Substitutions in a nanobody designed against the ribonuclease P protein component

The target is the ribonuclease P protein component from Oscillospiraceae bacterium.

Target sequence: MKRYISIKENKDFKRLYFRGKSFVDPCFVMYVAKGKKGKTRIGITAGKKIGCAVCRNRAKRLIRAAFSSLANRITPGYDFIFVARIRMLEKKSYTIAEGMEKHLRAAGVWCEIPSD

Starting nanobody, numbered sequentially along the chain: EVQLVESGGGVVQPGGSLRLSCAASGFTSKDNIMHWVRQAPGKGPEWVSSINVITDMTLYADSVKGRFTISRDNSKNTLYLQMNSLRPEDTALYYCARTAGGLDTEAELESLFPYSSQGTLVTVSS

In silico complex, binder last:
């Protein structure tokens, strides 16, 4: 079972974009806000600046892979949205995960002891 | 530091249109939300519209939905408010602002006053 749930509703994207804290990385922008207790939810957007549909889908897969690799370290009860930036297409998921960890720590949602 | 200067206000008849501009400089800040706020004579500030400059997603107060459009010009660091179907109750001094988040709570909105800029006056009258 995945350690997180996909955000699907536009209202959640609006809330995160306007009420969440933002963290800017060369490869993405991360938005974070409190969500439902005990849940981790993630949304991913890849806008037209990324390129064609193939490029946008690749960006989303890279973000999912990076987030999944860190999911047992993330404090439950938070919602995240990642906005892909074009530079990420040059990177591997482990490089994206390194930047993601840095921002998760800065956001105060990092667990030093991994969850089971 | 961001410096914001509003322009484009004037006198217009009900049903008319105006386009407000907000020239901005110093956009190295991580504050990625820009807003239009207005203050009618004798009243407190009212949030009008916001745009997230990273995602281009917009929000509008219910009182202006369908009539006003917030936008920006990426190349000129300029925020716009296109105001159509203007009504007398839209008469106000209009300001732009840049913050990290929303301004749709009274406390957040009040924390921005008094504005350091002069704003731009819109008068809608017969």
């Amino acid at each position: 079972m995945k350690r997180y749930i996909s955000i699907k509703e536009n209202k959640d994207f609006k809330r995160l974009y306007f009420r969440g804290k933002s963290f800017v990385d060369p490869c993405f922008v991360m938005y974070v806000a409190k969500g439902k207790k005990g849940k981790t939810r993630i949304g991913i957007t890849a806008g037209k600046k990324i390129g064609c549909a193939v490029c946008r889908n690749r960006a989303k897969r890279l973000i999912r892979a990076a987030f999944s690799s860190l999911a047992n370290r993330i404090t439950p009860g938070y919602d995240f949205i990642f906005v892909a930036r074009i530079r990420m297409l040059e990177k591997k998921s482990y490089t994206i995960a390194e930047g993601m960890e840095k921002h998760l720590r800065a956001a105060g949602v990092w667990c030093e002891i991994p969850s089971d | 530091e961001v410096q914001l200067v509003e322009s484009g206000g004037g006198v217009v008849q009900p049903g008319g249109s105006l386009r407000l501009s907000c020239a901005a400089s110093g956009f190295t800040s991580k504050d990625n939300i820009m807003h239009w706020v207005r203050q009618a004579p004798g009243k407190g500030p009212e949030w009008v519209s916001s745009i997230n400059v990273i995602t281009d997603m917009t929000l509008y107060a219910d009182s202006v939905k369908g009539r006003f459009t917030i936008s920006r010009d990426n190349s000129k660091n300029t925020l716009y408010l296109q105001m159509n179907s203007l009504r007398p109750e839209d008469t106000a001094l209009y300001y732009c602002a840049r913050t990290a988040g929303g301004l749709d709570t009274e406390a957040e909105l009040e924390s921005l006053f008094p504005y350091s800029s002069q704003g731009t006056l819109v008068t809608v009258s017969s």

Every structure and outcome described here is computed, and none comes from a binding experiment.

Design 1. S50N in the starting nanobody, the first template, is predicted to be harmful. The binder's S50 rests against target F18, whereas the asparagine variant has no reliable placement on the target. A larger polar amide may fit poorly beside that aromatic ring. The template keeps serine.

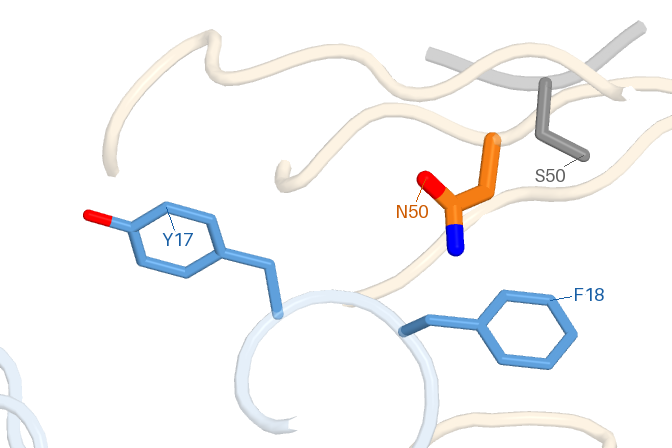
S50N is shown with target Y17 and F18, the old side chain in gray, the new one in orange and the target residues in blue. Throughout, dashed lines are the polar contacts of just the one model drawn; the description keeps to bonds found in a majority of the models.

Design 2. With N52E, predicted affinity decreases. The binder's N52 hydrogen-bonds to target Y31 and the backbone of Y17 while lying against F18. Glutamate is longer and has no side-chain hydrogen to donate, which may be why no convincing complex emerges. Asparagine stays.

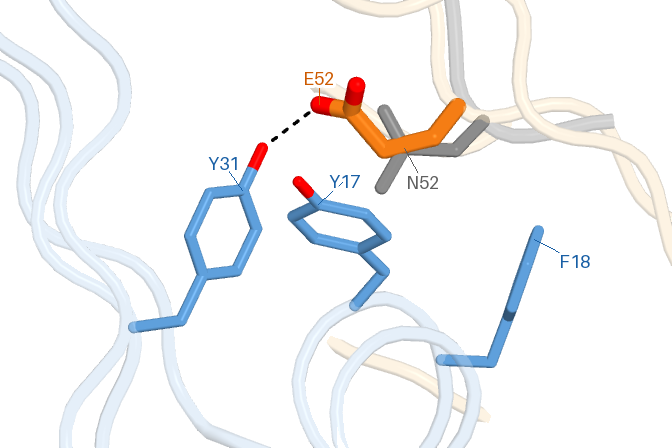
N52E is shown with target Y17, F18 and Y31.

Design 3. T28S and T55V together give a far better predicted binder. Binder position 28 makes no lasting target contact in either form. At position 55, threonine meets target Y17, while valine meets both Y17 and V83. Exchanging a hydroxyl for a methyl probably suits this hydrophobic patch, although T55V is not tested alone. Both substitutions enter the template.

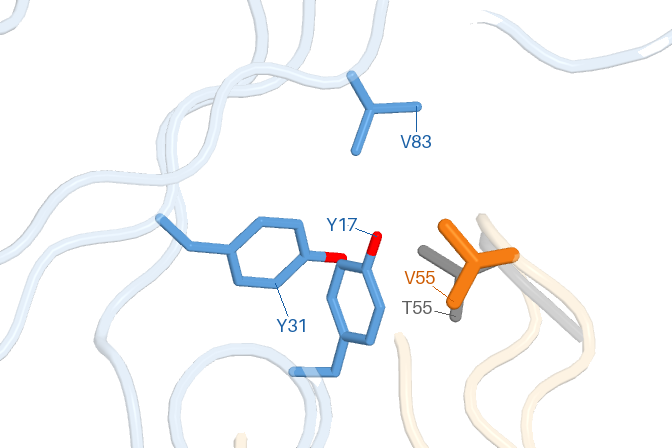
T55V is shown with target Y17, Y31 and V83.

Design 4. N52D with E108Q is predicted to destabilize the complex greatly. The variant cannot be placed with confidence. Aspartate matches the size of the binder's N52 but lacks its donor group, and glutamine removes the charge with which E108 forms a salt bridge to target R19. Either change could matter, and neither is kept.

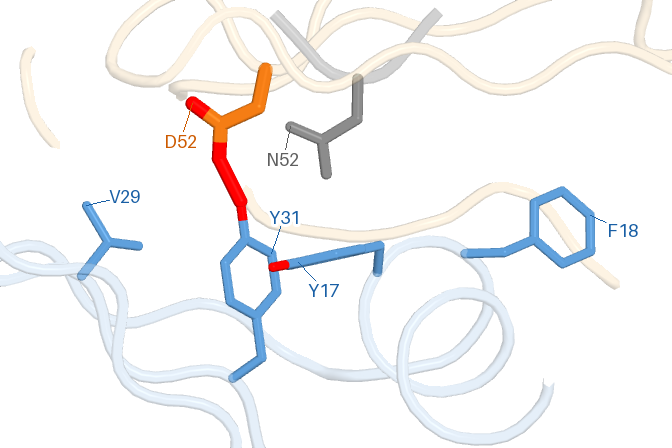
N52D is shown with target Y17, F18, V29 and Y31.

Design 5. N52F is far inferior by the score, so the template stands. Phenylalanine might seem a natural partner for the target's aromatic Y17, F18 and Y31, yet no dependable binding arrangement is found. The ring cannot reproduce asparagine's hydrogen bonds and may also be too bulky.

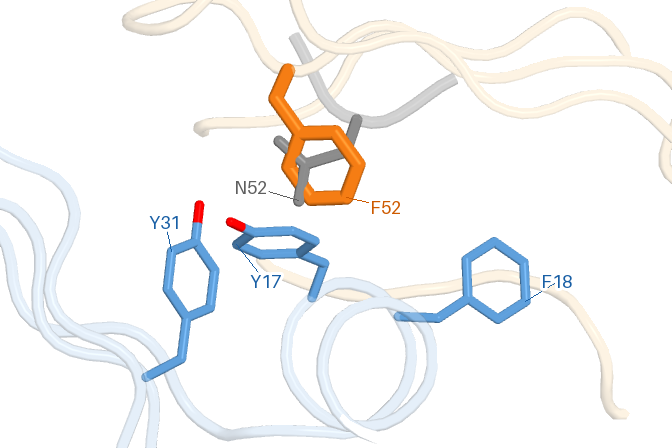
N52F is shown with target Y17, F18 and Y31.

Design 6. S50M makes a poorer predicted binder and is dropped. Methionine lies against target F18 just as serine does, so the contacts do not explain the decline. Taken with S50N, the result suggests that this position prefers a small side chain.

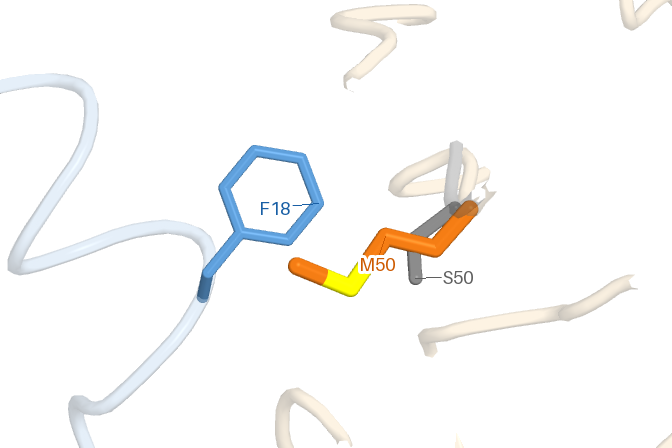
S50M is shown with target F18.

Design 7. With N32V, L59W and D104Q, predicted affinity decreases sharply. The binder's V32 only grazes target S22, V24 and Y31. Its W59 keeps target F18 but trades K14 for Y17, and its Q104 leans on F18 and R19 without the former salt bridge. Elsewhere, binder K30 and A100 gain backbone hydrogen bonds to target S22, and binder W47 reaches F18. However, binder N52 and M57 lose F18, and E108 loses its own bridge to R19. The new contacts apparently fail to compensate for the old, though no single substitution can be blamed. None is retained.

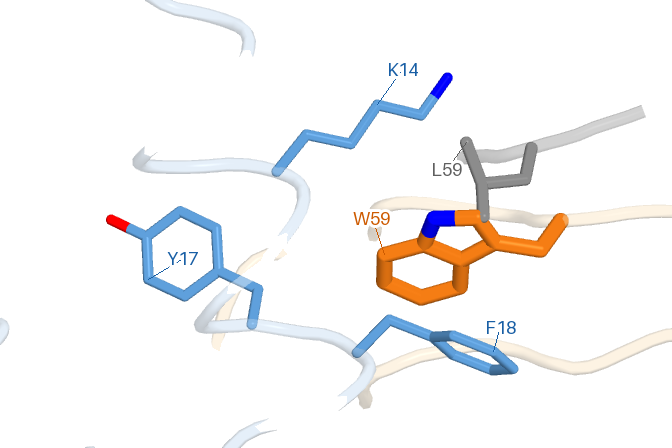
L59W is shown with target K14, Y17 and F18.

Design 8. G102M is predicted to be helpful and joins the template. Glycine forms a main-chain hydrogen bond with the backbone of target F18, whereas methionine lays its side chain against F18 and R19. Covering the ring and arginine's aliphatic stem plausibly outweighs the missing bond. The gain comes even though binder S50 loses contact with F18 and E108 loses its salt bridge to R19.

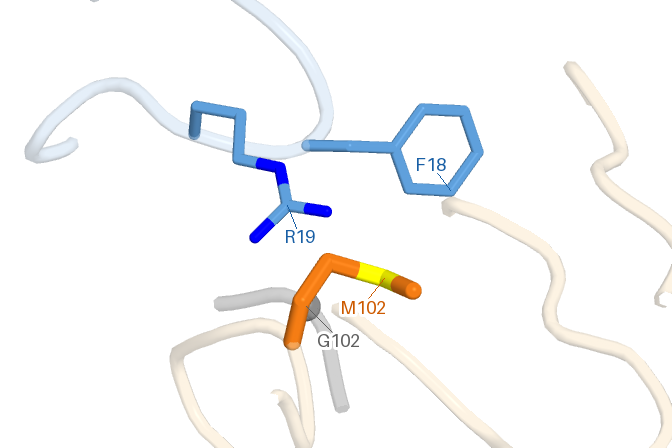
G102M is shown with target F18 and R19.

Design 9. L59V is predicted to be harmless, performing about as well as the template. Both side chains contact target K14 and F18, so the shorter hydrophobic residue seems sufficient. With no clear gain, leucine remains.

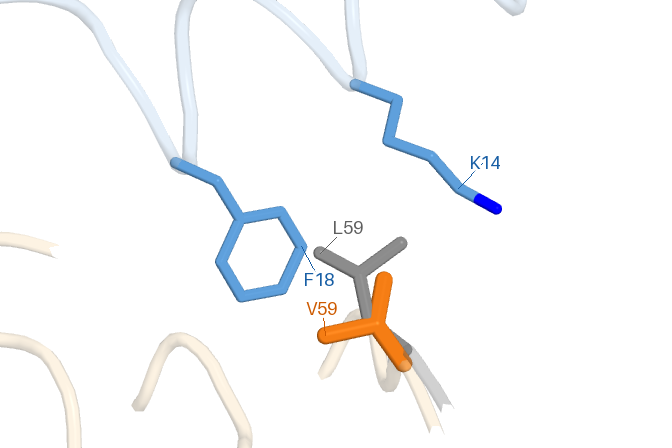
L59V is shown with target K14 and F18.

Design 10. The combination of N52M, G101D and D104K is predicted to be very harmful. No trustworthy complex is available to inspect. Methionine cannot supply N52's hydrogen bonds, aspartate adds charge where glycine skims target F18, and lysine puts a positive charge where D104 pairs with the positive target R19. Each is a plausible cause, and all are discarded.

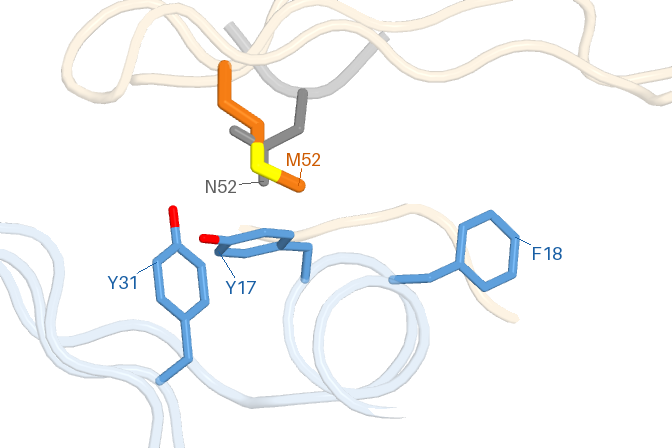
N52M is shown with target Y17, F18 and Y31.

Design 11. L59V, M102W and D104Q yield a much poorer predicted binder. The binder's V59 preserves the contacts with target K14 and F18, while its W102 still covers F18 and R19 and restores the backbone bond to F18. Its Q104, however, only brushes R19, and binder N32 loses a hydrogen bond to target S22. Since L59V alone is harmless, suspicion falls on the lost salt bridge, tryptophan's bulk, or both. The template is unchanged.

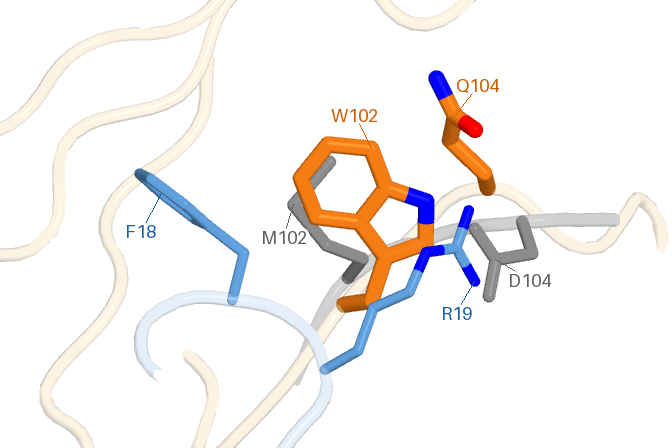
M102W and D104Q are shown with target F18 and R19.

Design 12. V55T with D56G is predicted to destabilize the complex strongly. Threonine retains target Y17 but loses V83, and the neighboring binder residue I54 loses V83 too. Position 56 has no persistent contact either way, though glycine could loosen the loop. This mirrors design 3 and supports a nonpolar residue at 55, again without isolating it. The pair is rejected.

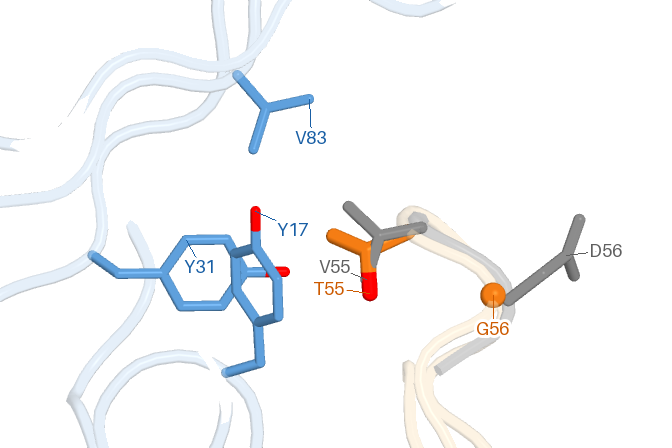
V55T and D56G are shown with target Y17, Y31 and V83.

Design 13. The design carrying I33L, N52G and L59I is far inferior by the score and is set aside. All three original residues touch target F18, and the variant finds no well-defined binding position. Two substitutions merely exchange isomers, while glycine removes N52's hydrogen-bonding side chain altogether. That makes N52G the likeliest cause, though not a demonstrated one.

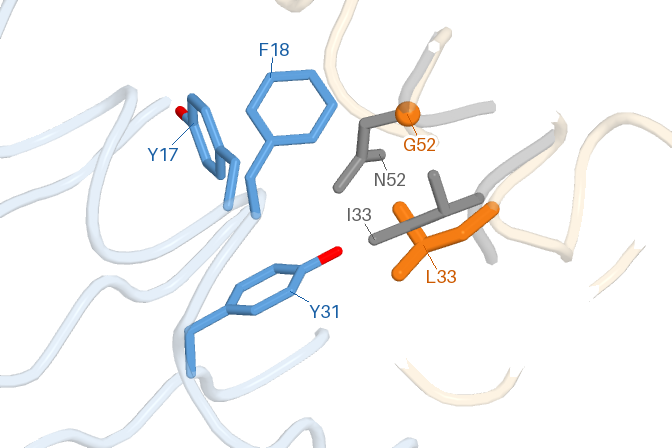
N52G and I33L are shown with target Y17, F18 and Y31, with the variant laid onto the template's pose.

Design 14. With T58W and M102W, predicted affinity decreases steeply. In the template, binder T58 lightly touches target K14 and F18, and M102 sits against F18 and R19. The variant's placement is too uncertain to interpret. Large indole rings may crowd the area around F18, but their effects cannot be separated. Neither is carried forward.

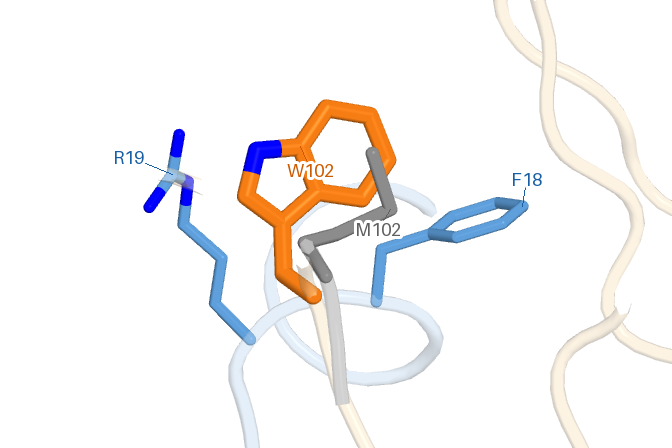
M102W is shown with target F18 and R19.

Design 15. N32L, I54E and E110R are together predicted to stabilize the complex. Binder position 32 exchanges a hydrogen bond to target S22 for hydrophobic contact with V29. The binder's E54 keeps isoleucine's contact with target V83, adds V29 and forms a salt bridge with R85. Glutamate seems suited to this spot because its methylene groups can lie along the valines while its charged tip reaches the arginine. Position 110 has no stable contact before or after. The credit cannot be divided, and all three enter the template.

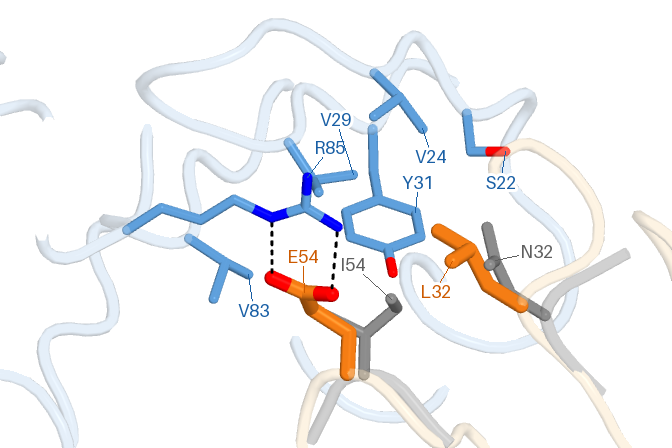
I54E and N32L are shown with target S22, V24, V29, Y31, V83 and R85.

Design 16. S29L, I51L and E54Q make a far poorer predicted binder. In the template, binder S29 and I51 make only glancing contact with target V24 and F18, respectively. The variant has no credible docked arrangement. Removing the charge that pairs with target R85 is a reasonable explanation, although either leucine could also disturb the binding loops. The template stays as it is.

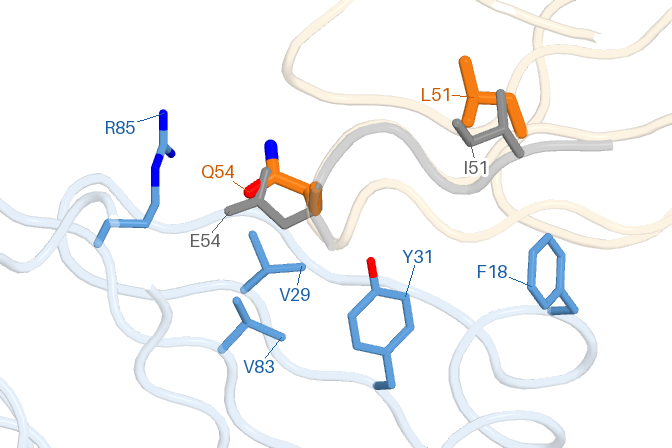
E54Q and I51L are shown with target F18, V29, Y31, V83 and R85.

Design 17. A100R leaves predicted affinity about the same and is not adopted. Alanine scarcely reaches target S22, while arginine hydrogen-bonds to its backbone. The cost of ordering and desolvating a long, charged side chain may cancel the benefit of that bond.

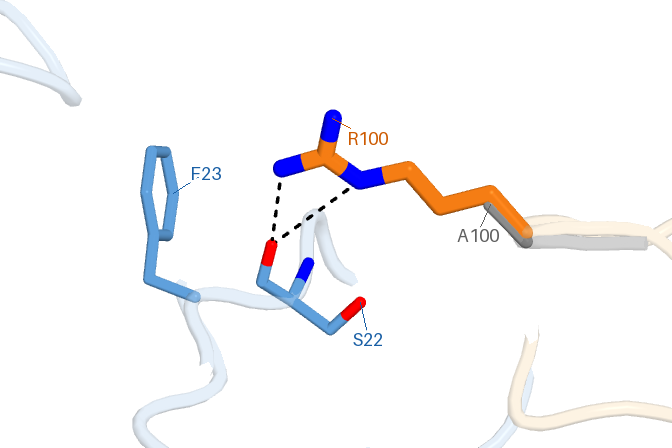
A100R is shown with target S22 and F23.

Design 18. With K30V, I33L and V53I, predicted affinity increases. Binder position 30 still grazes target S22 and V24, position 33 still rests on F18, and position 53 still has no consistent target contact. These unchanged contacts leave the gain unexplained. The result does show that L33 can be accommodated, which fits the suspicion of N52G in design 13. All three substitutions are kept.

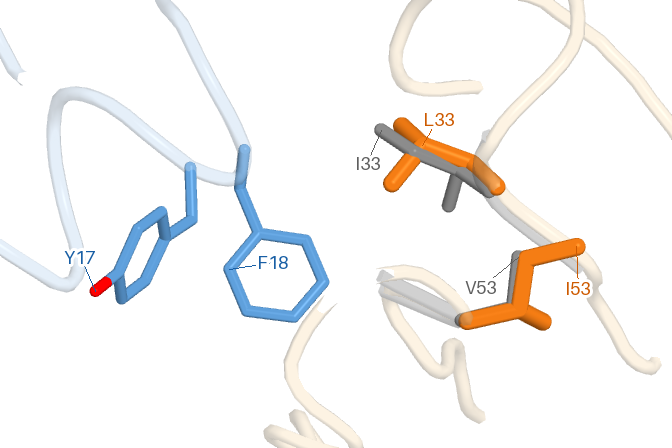
I33L and V53I are shown with target Y17 and F18.

Design 18 is the best overall, a far better predicted binder than the starting nanobody, with a confidently modelled interface. It carries T28S, K30V, N32L, I33L, V53I, I54E, T55V, G102M and E110R.

Final sequence: EVQLVESGGGVVQPGGSLRLSCAASGFSSVDLLMHWVRQAPGKGPEWVSSINIEVDMTLYADSVKGRFTISRDNSKNTLYLQMNSLRPEDTALYYCARTAGMLDTEAELRSLFPYSSQGTLVTVSS

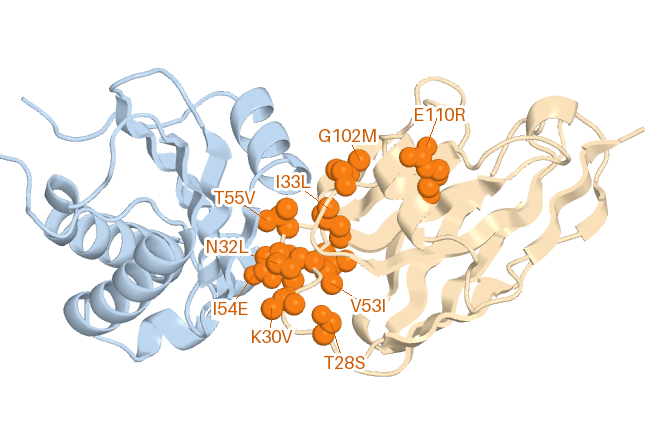
The whole final complex is shown with the target in pale blue, the binder in pale orange and the side chains that differ from the start as orange spheres.

Against this target, the predictions favor a binder that surrounds F18 with mostly nonpolar side chains of moderate size. Binder L33, M57, L59 and M102 fill that role, with valine also acceptable at 59 and a small serine preferred at 50. Binder M57 and L59 also contact target K14, as does the backbone of T58 through a hydrogen bond. Among these residues sits the polar N52, which bonds to target Y31 and the Y17 backbone. Every design that replaces it fares worse.

On the target's neighboring Y17, V29 and V83, the predictions favor hydrophobic contact from binder V55 and L32. They also favor acidic residues facing the target's arginines, with binder E54 opposite R85 and D104 opposite R19. These four preferences are inferred from combined substitutions. The salt bridge from binder E108 appears dispensable.

The predictions argue against replacing binder N52 or enlarging S50. Less certainly, they discourage removing the negative charge at 54 or 104, returning a hydroxyl to 55, and placing tryptophan at 58, 59 or 102.